Side-chain swaps in a minibinder against a HEAT repeat protein

The target, a HEAT repeat domain-containing protein from Actinomycetota: MMLGLERRRLIRALVDGDEAERWAAAQALSGRSDRRTVRSVERILEDGGEDAPRAAAAYVLGFSGEIDAAALLARTLADREESVVVRAYAAEALGHLLQYETVLAEVRAAIRGGLRDPAAEVRFWSAFAAGVLGLQETHPHLVHLADTDGNEIAGWWTVAEEAEWALRVLNGEEDPPLPQRA

The starting binder, of 70 residues: MREEIFQELLEEAKDSEENMERVREIYKKAKEEAKNDKEFMKKFLVHSAQILPDEPILFMSAVRILVKFK

Computed backbone of the complex, before any changes:
Amino acid sequence: MMLGLERRRLIRALVDGDEAERWAAAQALSGRSDRRTVRSVERILEDGGEDAPRAAAAYVLGFSGEIDAAALLARTLADREESVVVRAYAAEALGHLLQYETVLAEVRAAIRGGLRDPAAEVRFWSAFAAGVLGLQETHPHLVHLADTDGNEIAGWWTVAEEAEWALRVLNGEEDPPLPQRA
Amino acid sequence: MREEIFQELLEEAKDSEENMERVREIYKKAKEEAKNDKEFMKKFLVHSAQILPDEPILFMSAVRILVKFK
């Protein structure tokens, strides 16, 4: 249980903090599933503020355990007017949030769209989510990305390499090795 | 009891955060002990989230062990 003053302090740090303060707040808010906290974080994502707070909000929702947040994350991912960084975090968050859950059609469609997003970072994290969530319908497009998409994501590996990882997961391989690039 | 085993594994993972190979071993053991009990796995997912800002590659390596197939 989180006291109201502590919750407000953490939410304020998420929105107004510098990068280090924002990450510390995101860590402190992660794993907190109380409705008031989750709703406060959802409002940050919905309300059209700065990209960094909204990206951090998507991260927190991914670890909230609140399945109802999946619809907001899916709409965020699918919104091509939304910034690249926020769309990419929404894609990643869906993978974390729904690992042990039924994945509804809106979410499946958003991830399929994310695999075709003009931004490489969004394609990368959508491939992650497709693999983690077992979205077999994405297999043909993951093959396409694995064959063609050499864009490297800073600090990570290429979209093609992530798509290859996702394909191995979809094919039933446990713990496929990570690419050795970064 | 199984709950005690999970708490011990979680504490060991927290003590081993600088050693990715050890964290991966602990997470694999936790997954084997969980036997589809998602509540136990959520504790490890939360642990991985708490180290993500500092060690993104380590986080993603550990998270990917937790992926449930079938």

The site is rich in aromatic residues, including the target's F63, H96, Y100, F128, W156 and W165, and also contains the acidic E101, E162 and D175. The binder meets it mainly through helices 3 and 4. All structures here are predicted, and every binding outcome is computed from them, not measured. Swaps always name binder residues, and the starting design is the first lead.

1. Variant D54G/L66V has lower predicted affinity than the current lead. In the lead, D54 in helix 3 grazes the target's Q27, and L66 in helix 4 makes a backbone hydrogen bond to the target's Y100. The variant cannot be placed reliably. Glycine and valine both favor helices less than the residues they replace, which may contribute.

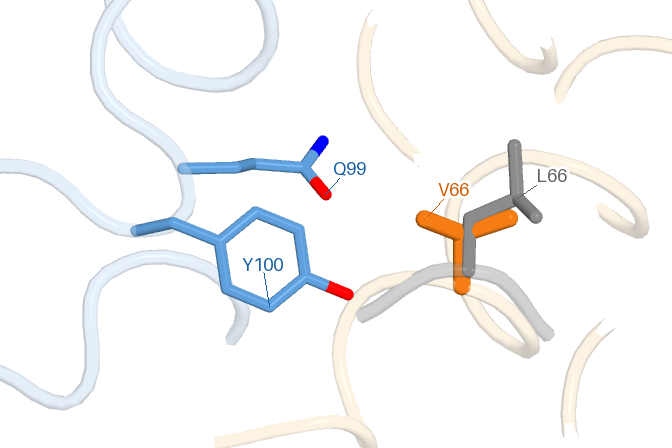
L66V near the target's Q99 and Y100, with the old side chain gray, the new one orange and target residues blue. In every panel, a dashed line is a polar contact in that particular model; the text follows the consensus of the predictions, so the two can differ.

2. With M41K and L52V, both in helix 3, binding is expected to increase greatly. Like methionine, K41 lies against the target's Y100; lysine offers a long hydrocarbon stem with a water-friendly tip. V52 brushes the target's Q27 and Y59, where leucine had no steady contact. Elsewhere, binder L45 gains the target's H96 and binder K70 engages its Q99, although salt bridges to its D175 disappear. Neither swap can be credited alone, and both carry forward in the new lead.

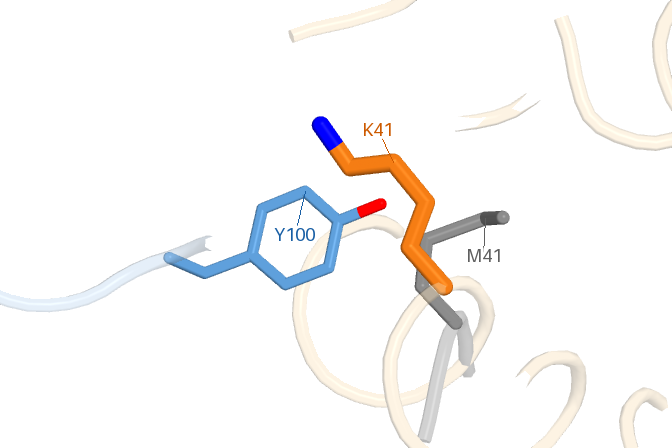
M41K beside the target's Y100.

3. L45T with V67Q renders the binder far less potent in prediction. L45 rests on the target's F63 and H96, which the shorter threonine hardly reaches. In helix 4, Q67 keeps the target's V132 and hydrogen-bonds to its Q99, but gives up V169. The new bond probably cannot repay the lost nonpolar contact.

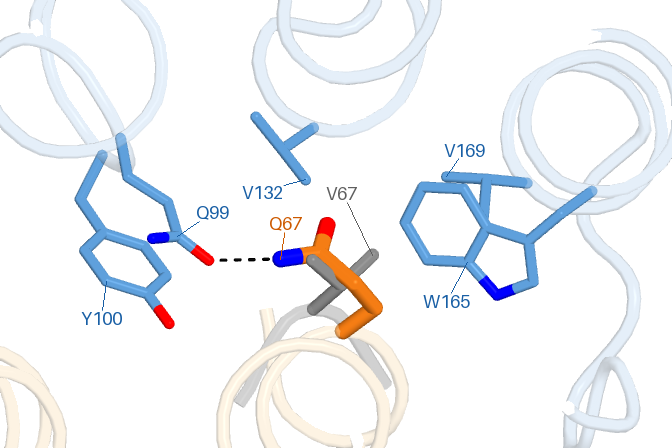
V67Q among the target's Q99, Y100, V132, W165 and V169.

4. Set against the current lead, F59V/V67I shows inferior computed binding. F59 in helix 4 lies against the target's F63 and H96, whereas valine makes no lasting contact. I67 adds the target's W165, and binder R64 trades its salt bridge with E162 for one with D175. Losing the aromatic ring plausibly outweighs the gain at 67.

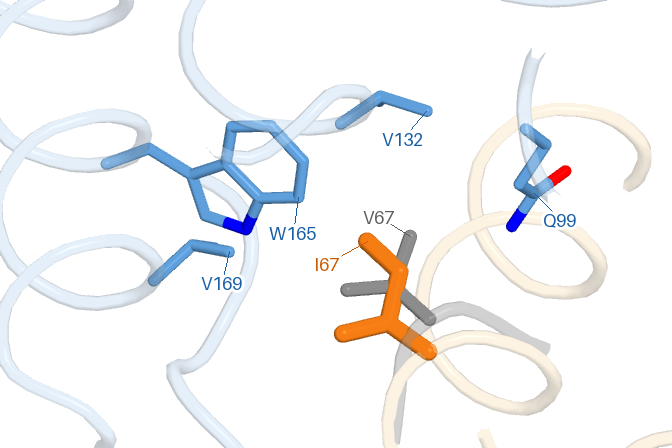
V67I with the target's Q99, V132, W165 and V169.

5. Variant K41M/F59Q has much lower predicted affinity. The restored methionine still touches the target's Y100. Q59 hydrogen-bonds to the target's Y59 but abandons F63 and H96, and binder P56 loses the target's W156. This again suggests that the aromatic patch prefers a ring, though the reversal at 41 may share the cost.

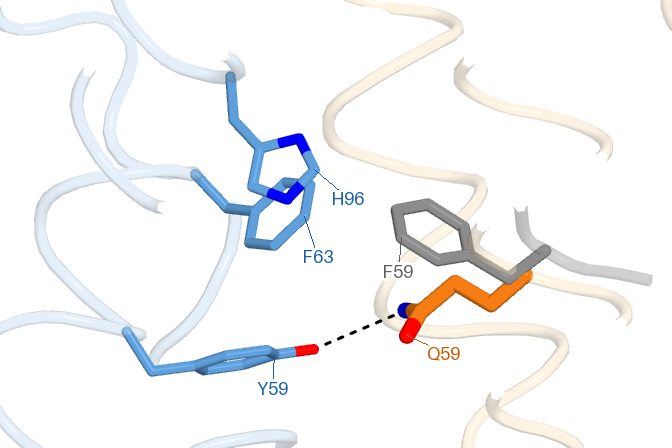
F59Q near the target's Y59, F63 and H96.

6. With K42R and R64K, binding is expected to stay about level, and the lead is unchanged. In helix 3, R42 keeps the salt bridge to the target's E101 while exchanging contact with Y100 for G65. K64 preserves arginine's bridge to the target's E162 and its contacts with W165 and L178. Either long, positive side chain seems to serve.

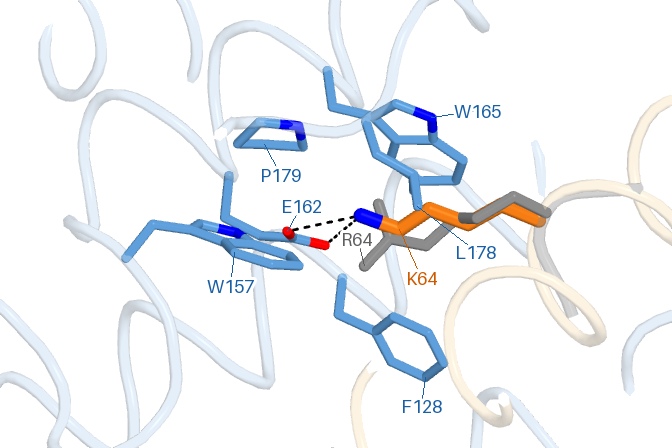
R64K among the target's F128, E162, W165 and L178.

7. K41L with A49G makes the binder much less potent in the model. L41 still meets the target's Y100. G49, in helix 3, keeps a backbone hydrogen bond to the target's Y59 but has no methyl group to lay on F63. Binder L45 also loses F63, and binder K38 its bridge to E101. Glycine may loosen the helix, although its effect cannot be separated from the loss of lysine.

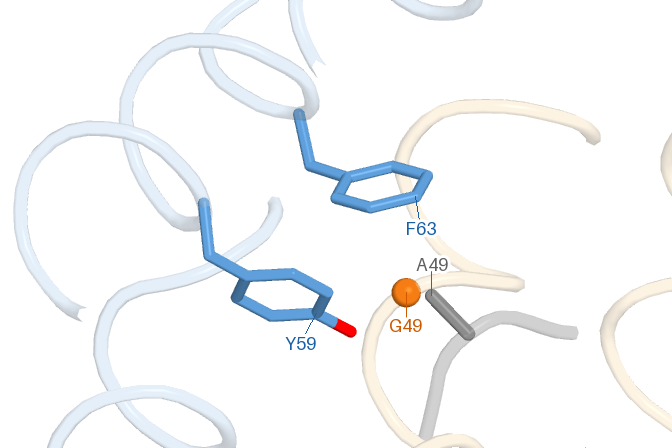
A49G beside the target's Y59 and F63.

8. Compared with the current lead, V63N/R64I is far inferior in predicted binding. In the lead's helix 4, V63 sits against the target's H96 and F128, and R64 pairs with its E162. No dependable complex emerges for the variant. A polar amide on the aromatic surface and an acid deprived of its partner are both plausible causes.

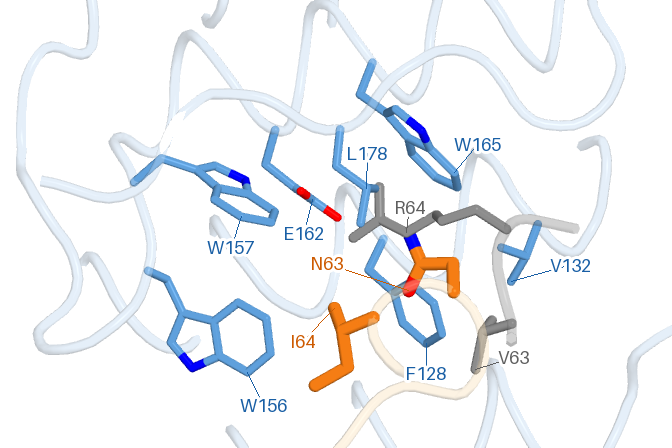
V63N and R64I with the target's F128, V132, W156, E162 and W165.

9. Variant L45A/V67A has far lower computed affinity. L45 normally covers the target's F63 and H96, and V67 its V132 and V169. The variant's position on the target is uncertain, but alanine is probably too small to fill one or both spaces.

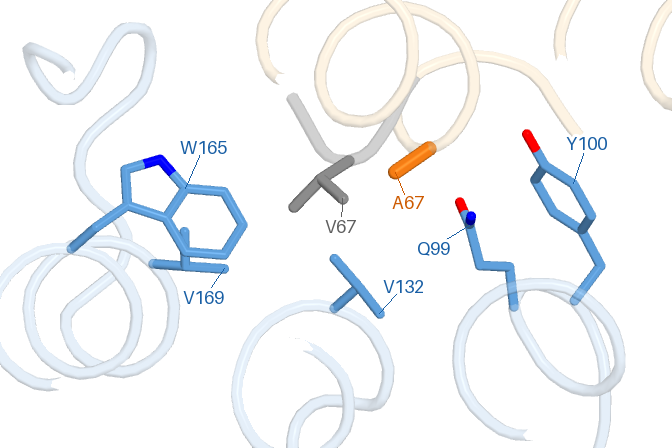
V67A near the target's Q99, Y100, V132, W165 and V169.

10. With L45F and K68R, binding is expected to fall sharply, and no trustworthy arrangement is found. K68 in helix 4 only skims the target's E174 and D175, and arginine keeps its charge. Suspicion therefore falls on F45, whose rigid ring may not fit where leucine meets the target's F63 and H96.

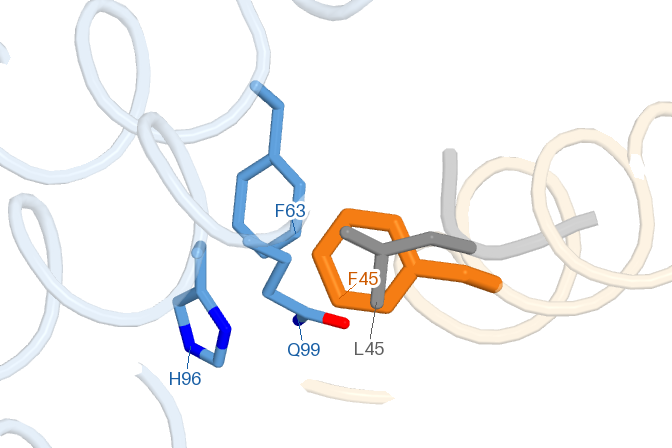
L45F beside the target's F63, H96 and Q99.

11. R64H with K70L leaves the binder far less potent in prediction, with its placement unresolved. Histidine is shorter than arginine and mostly uncharged, so it is a poor partner for the target's E162. The terminal K70 hydrogen-bonds to the backbone of the target's Q99 and V132, which a leucine side chain cannot do. Either loss could matter.

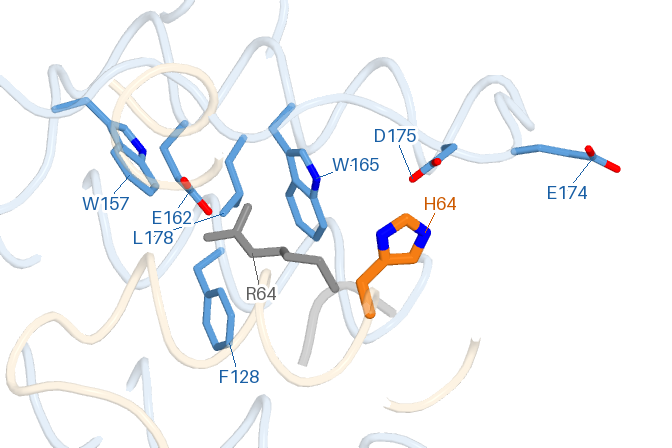
R64H laid onto the earlier design's pose, near the target's F128, E162, W165 and L178.

12. Against the current lead, the modelled binding of R64M/L66V is much inferior. M64 keeps the target's W165 and reaches P176, but cannot form the salt bridge to E162. V66 engages the target's Y100 more closely than leucine does, while binder L45 loses F63 and H96. Length without charge appears insufficient at 64, though L66V, also present in variant 1, may contribute.

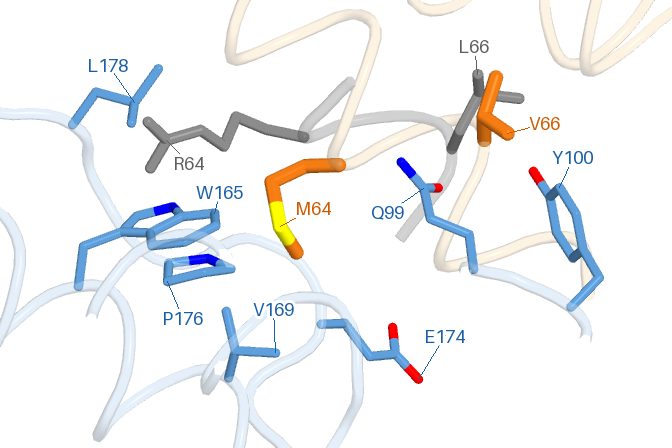
R64M and L66V with the target's Q99, Y100, W165, P176 and L178.

13. Variant E12K/S61Q has higher predicted affinity. In helix 4, serine scarcely reaches the target's L178, whereas the longer glutamine rests against it, and binder R64 adds the target's F128. Position 12, in helix 1, has no steady contact before or after. The contacts point to Q61, but the charge reversal could also help beside an acidic target. Both swaps pass into the new lead.

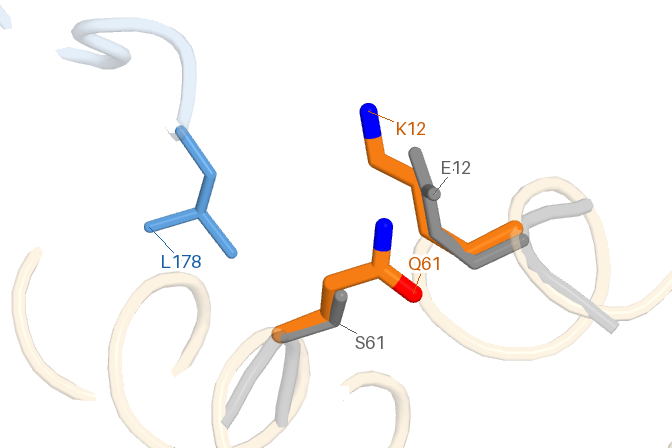
S61Q and E12K, with the target's L178.

14. With N19L and E55N, binding is expected to decrease. Neither position 19 in helix 2 nor position 55 in the loop before helix 4 holds a steady target contact in either design. Binder K68 even gains a salt bridge to the target's D175. The contacts do not explain this result.

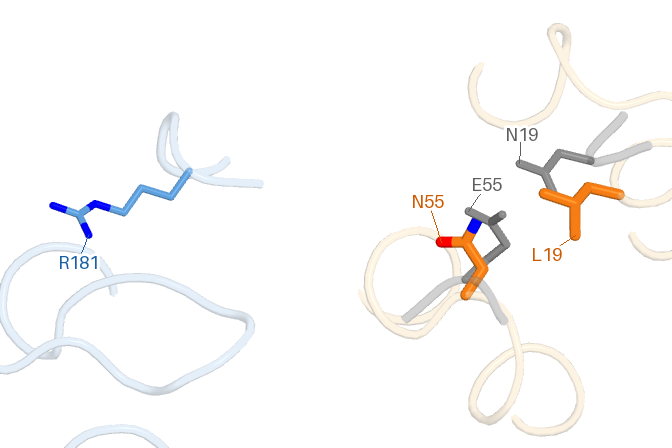
E55N and N19L, with the target's R181.

15. K42T with R64E renders the binder much less potent in the computation, and no reliable complex is obtained. The swaps remove the lead's positive partners for the target's E101 and E162. Glutamate at 64 would also bring a like charge toward E162, so repulsion probably compounds the loss.

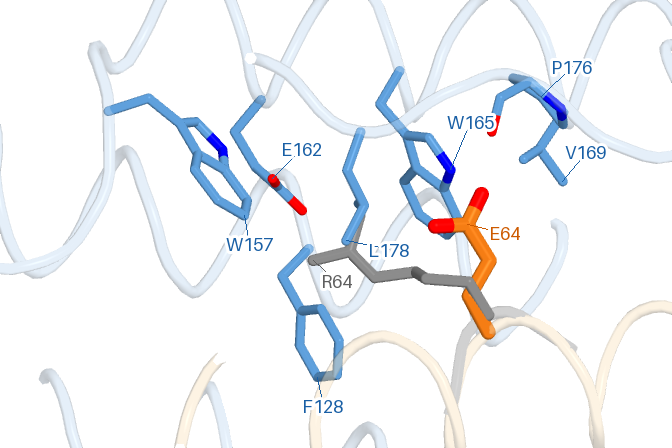
R64E laid onto the earlier design's pose, near the target's F128, E162, W165 and L178.

16. Set beside the current lead, N36D/P53S is about indistinguishable in predicted binding, and neither swap is kept. Loop position 36 has no steady target contact as either residue. At the end of helix 3, S53 gives up proline's contact with the target's Q27, while binder L66 gains a backbone hydrogen bond to the target's Y100. The proline contact appears dispensable.

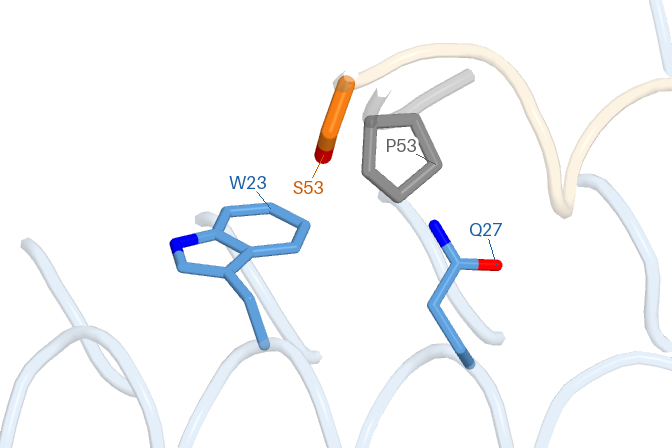
P53S near the target's W23 and Q27.

17. Variant K42I/P53S has far lower predicted affinity and cannot be positioned with confidence. Since P53S is tolerated in variant 16, K42I is the likelier cause. Lysine lies along the target's Y100 and pairs with its E101, whereas isoleucine is shorter, branched and uncharged.

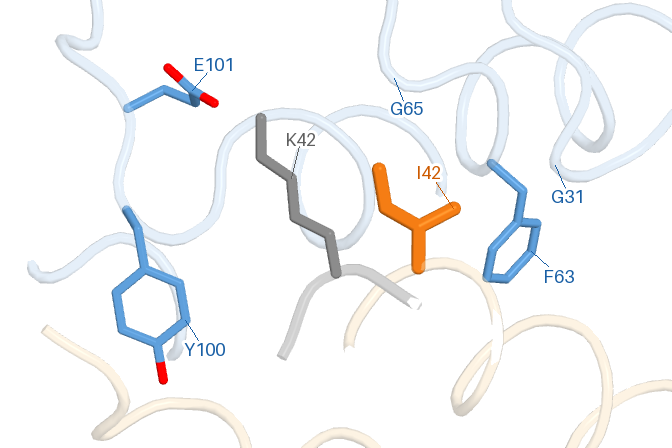
K42I among the target's G31, F63, G65, Y100 and E101.

The best design is variant 13, which carries E12K, M41K, L52V and S61Q. It has a confidently modelled interface and is predicted to bind far better than the start.

Its sequence: MREEIFQELLEKAKDSEENMERVREIYKKAKEEAKNDKEFKKKFLVHSAQIVPDEPILFMQAVRILVKFK

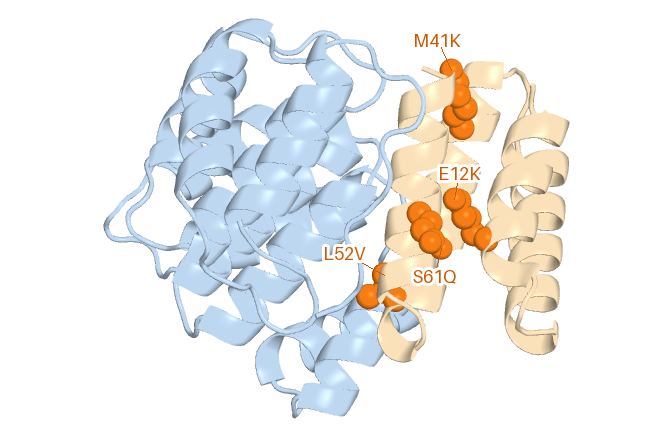
The whole final complex, with the target pale blue, the binder pale orange and side chains that differ from the start as orange spheres.

Because the swaps come in pairs, preferences at single positions remain inferences. The predictions favor a closely fitted nonpolar center: leucine at binder position 45, alanine at 49 and phenylalanine at 59 against the target's F63 and H96, with valine at 63 on its H96 and F128 and valine at 67 on its V132. Binder P56, I57 and M60 cover the target's W156 and are untested.

Around this center, the predictions favor long, positive side chains: lysine or arginine at 42 for the target's E101 and at 64 for its E162, and lysines at 41 and 70 near its Y100. Glutamine at 61 suits the target's L178. They disfavor shrinking the central residues or making them polar, even for a new hydrogen bond, as well as a bulky ring at 45, glycine at 49, and any loss of positive charge at 42 or 64.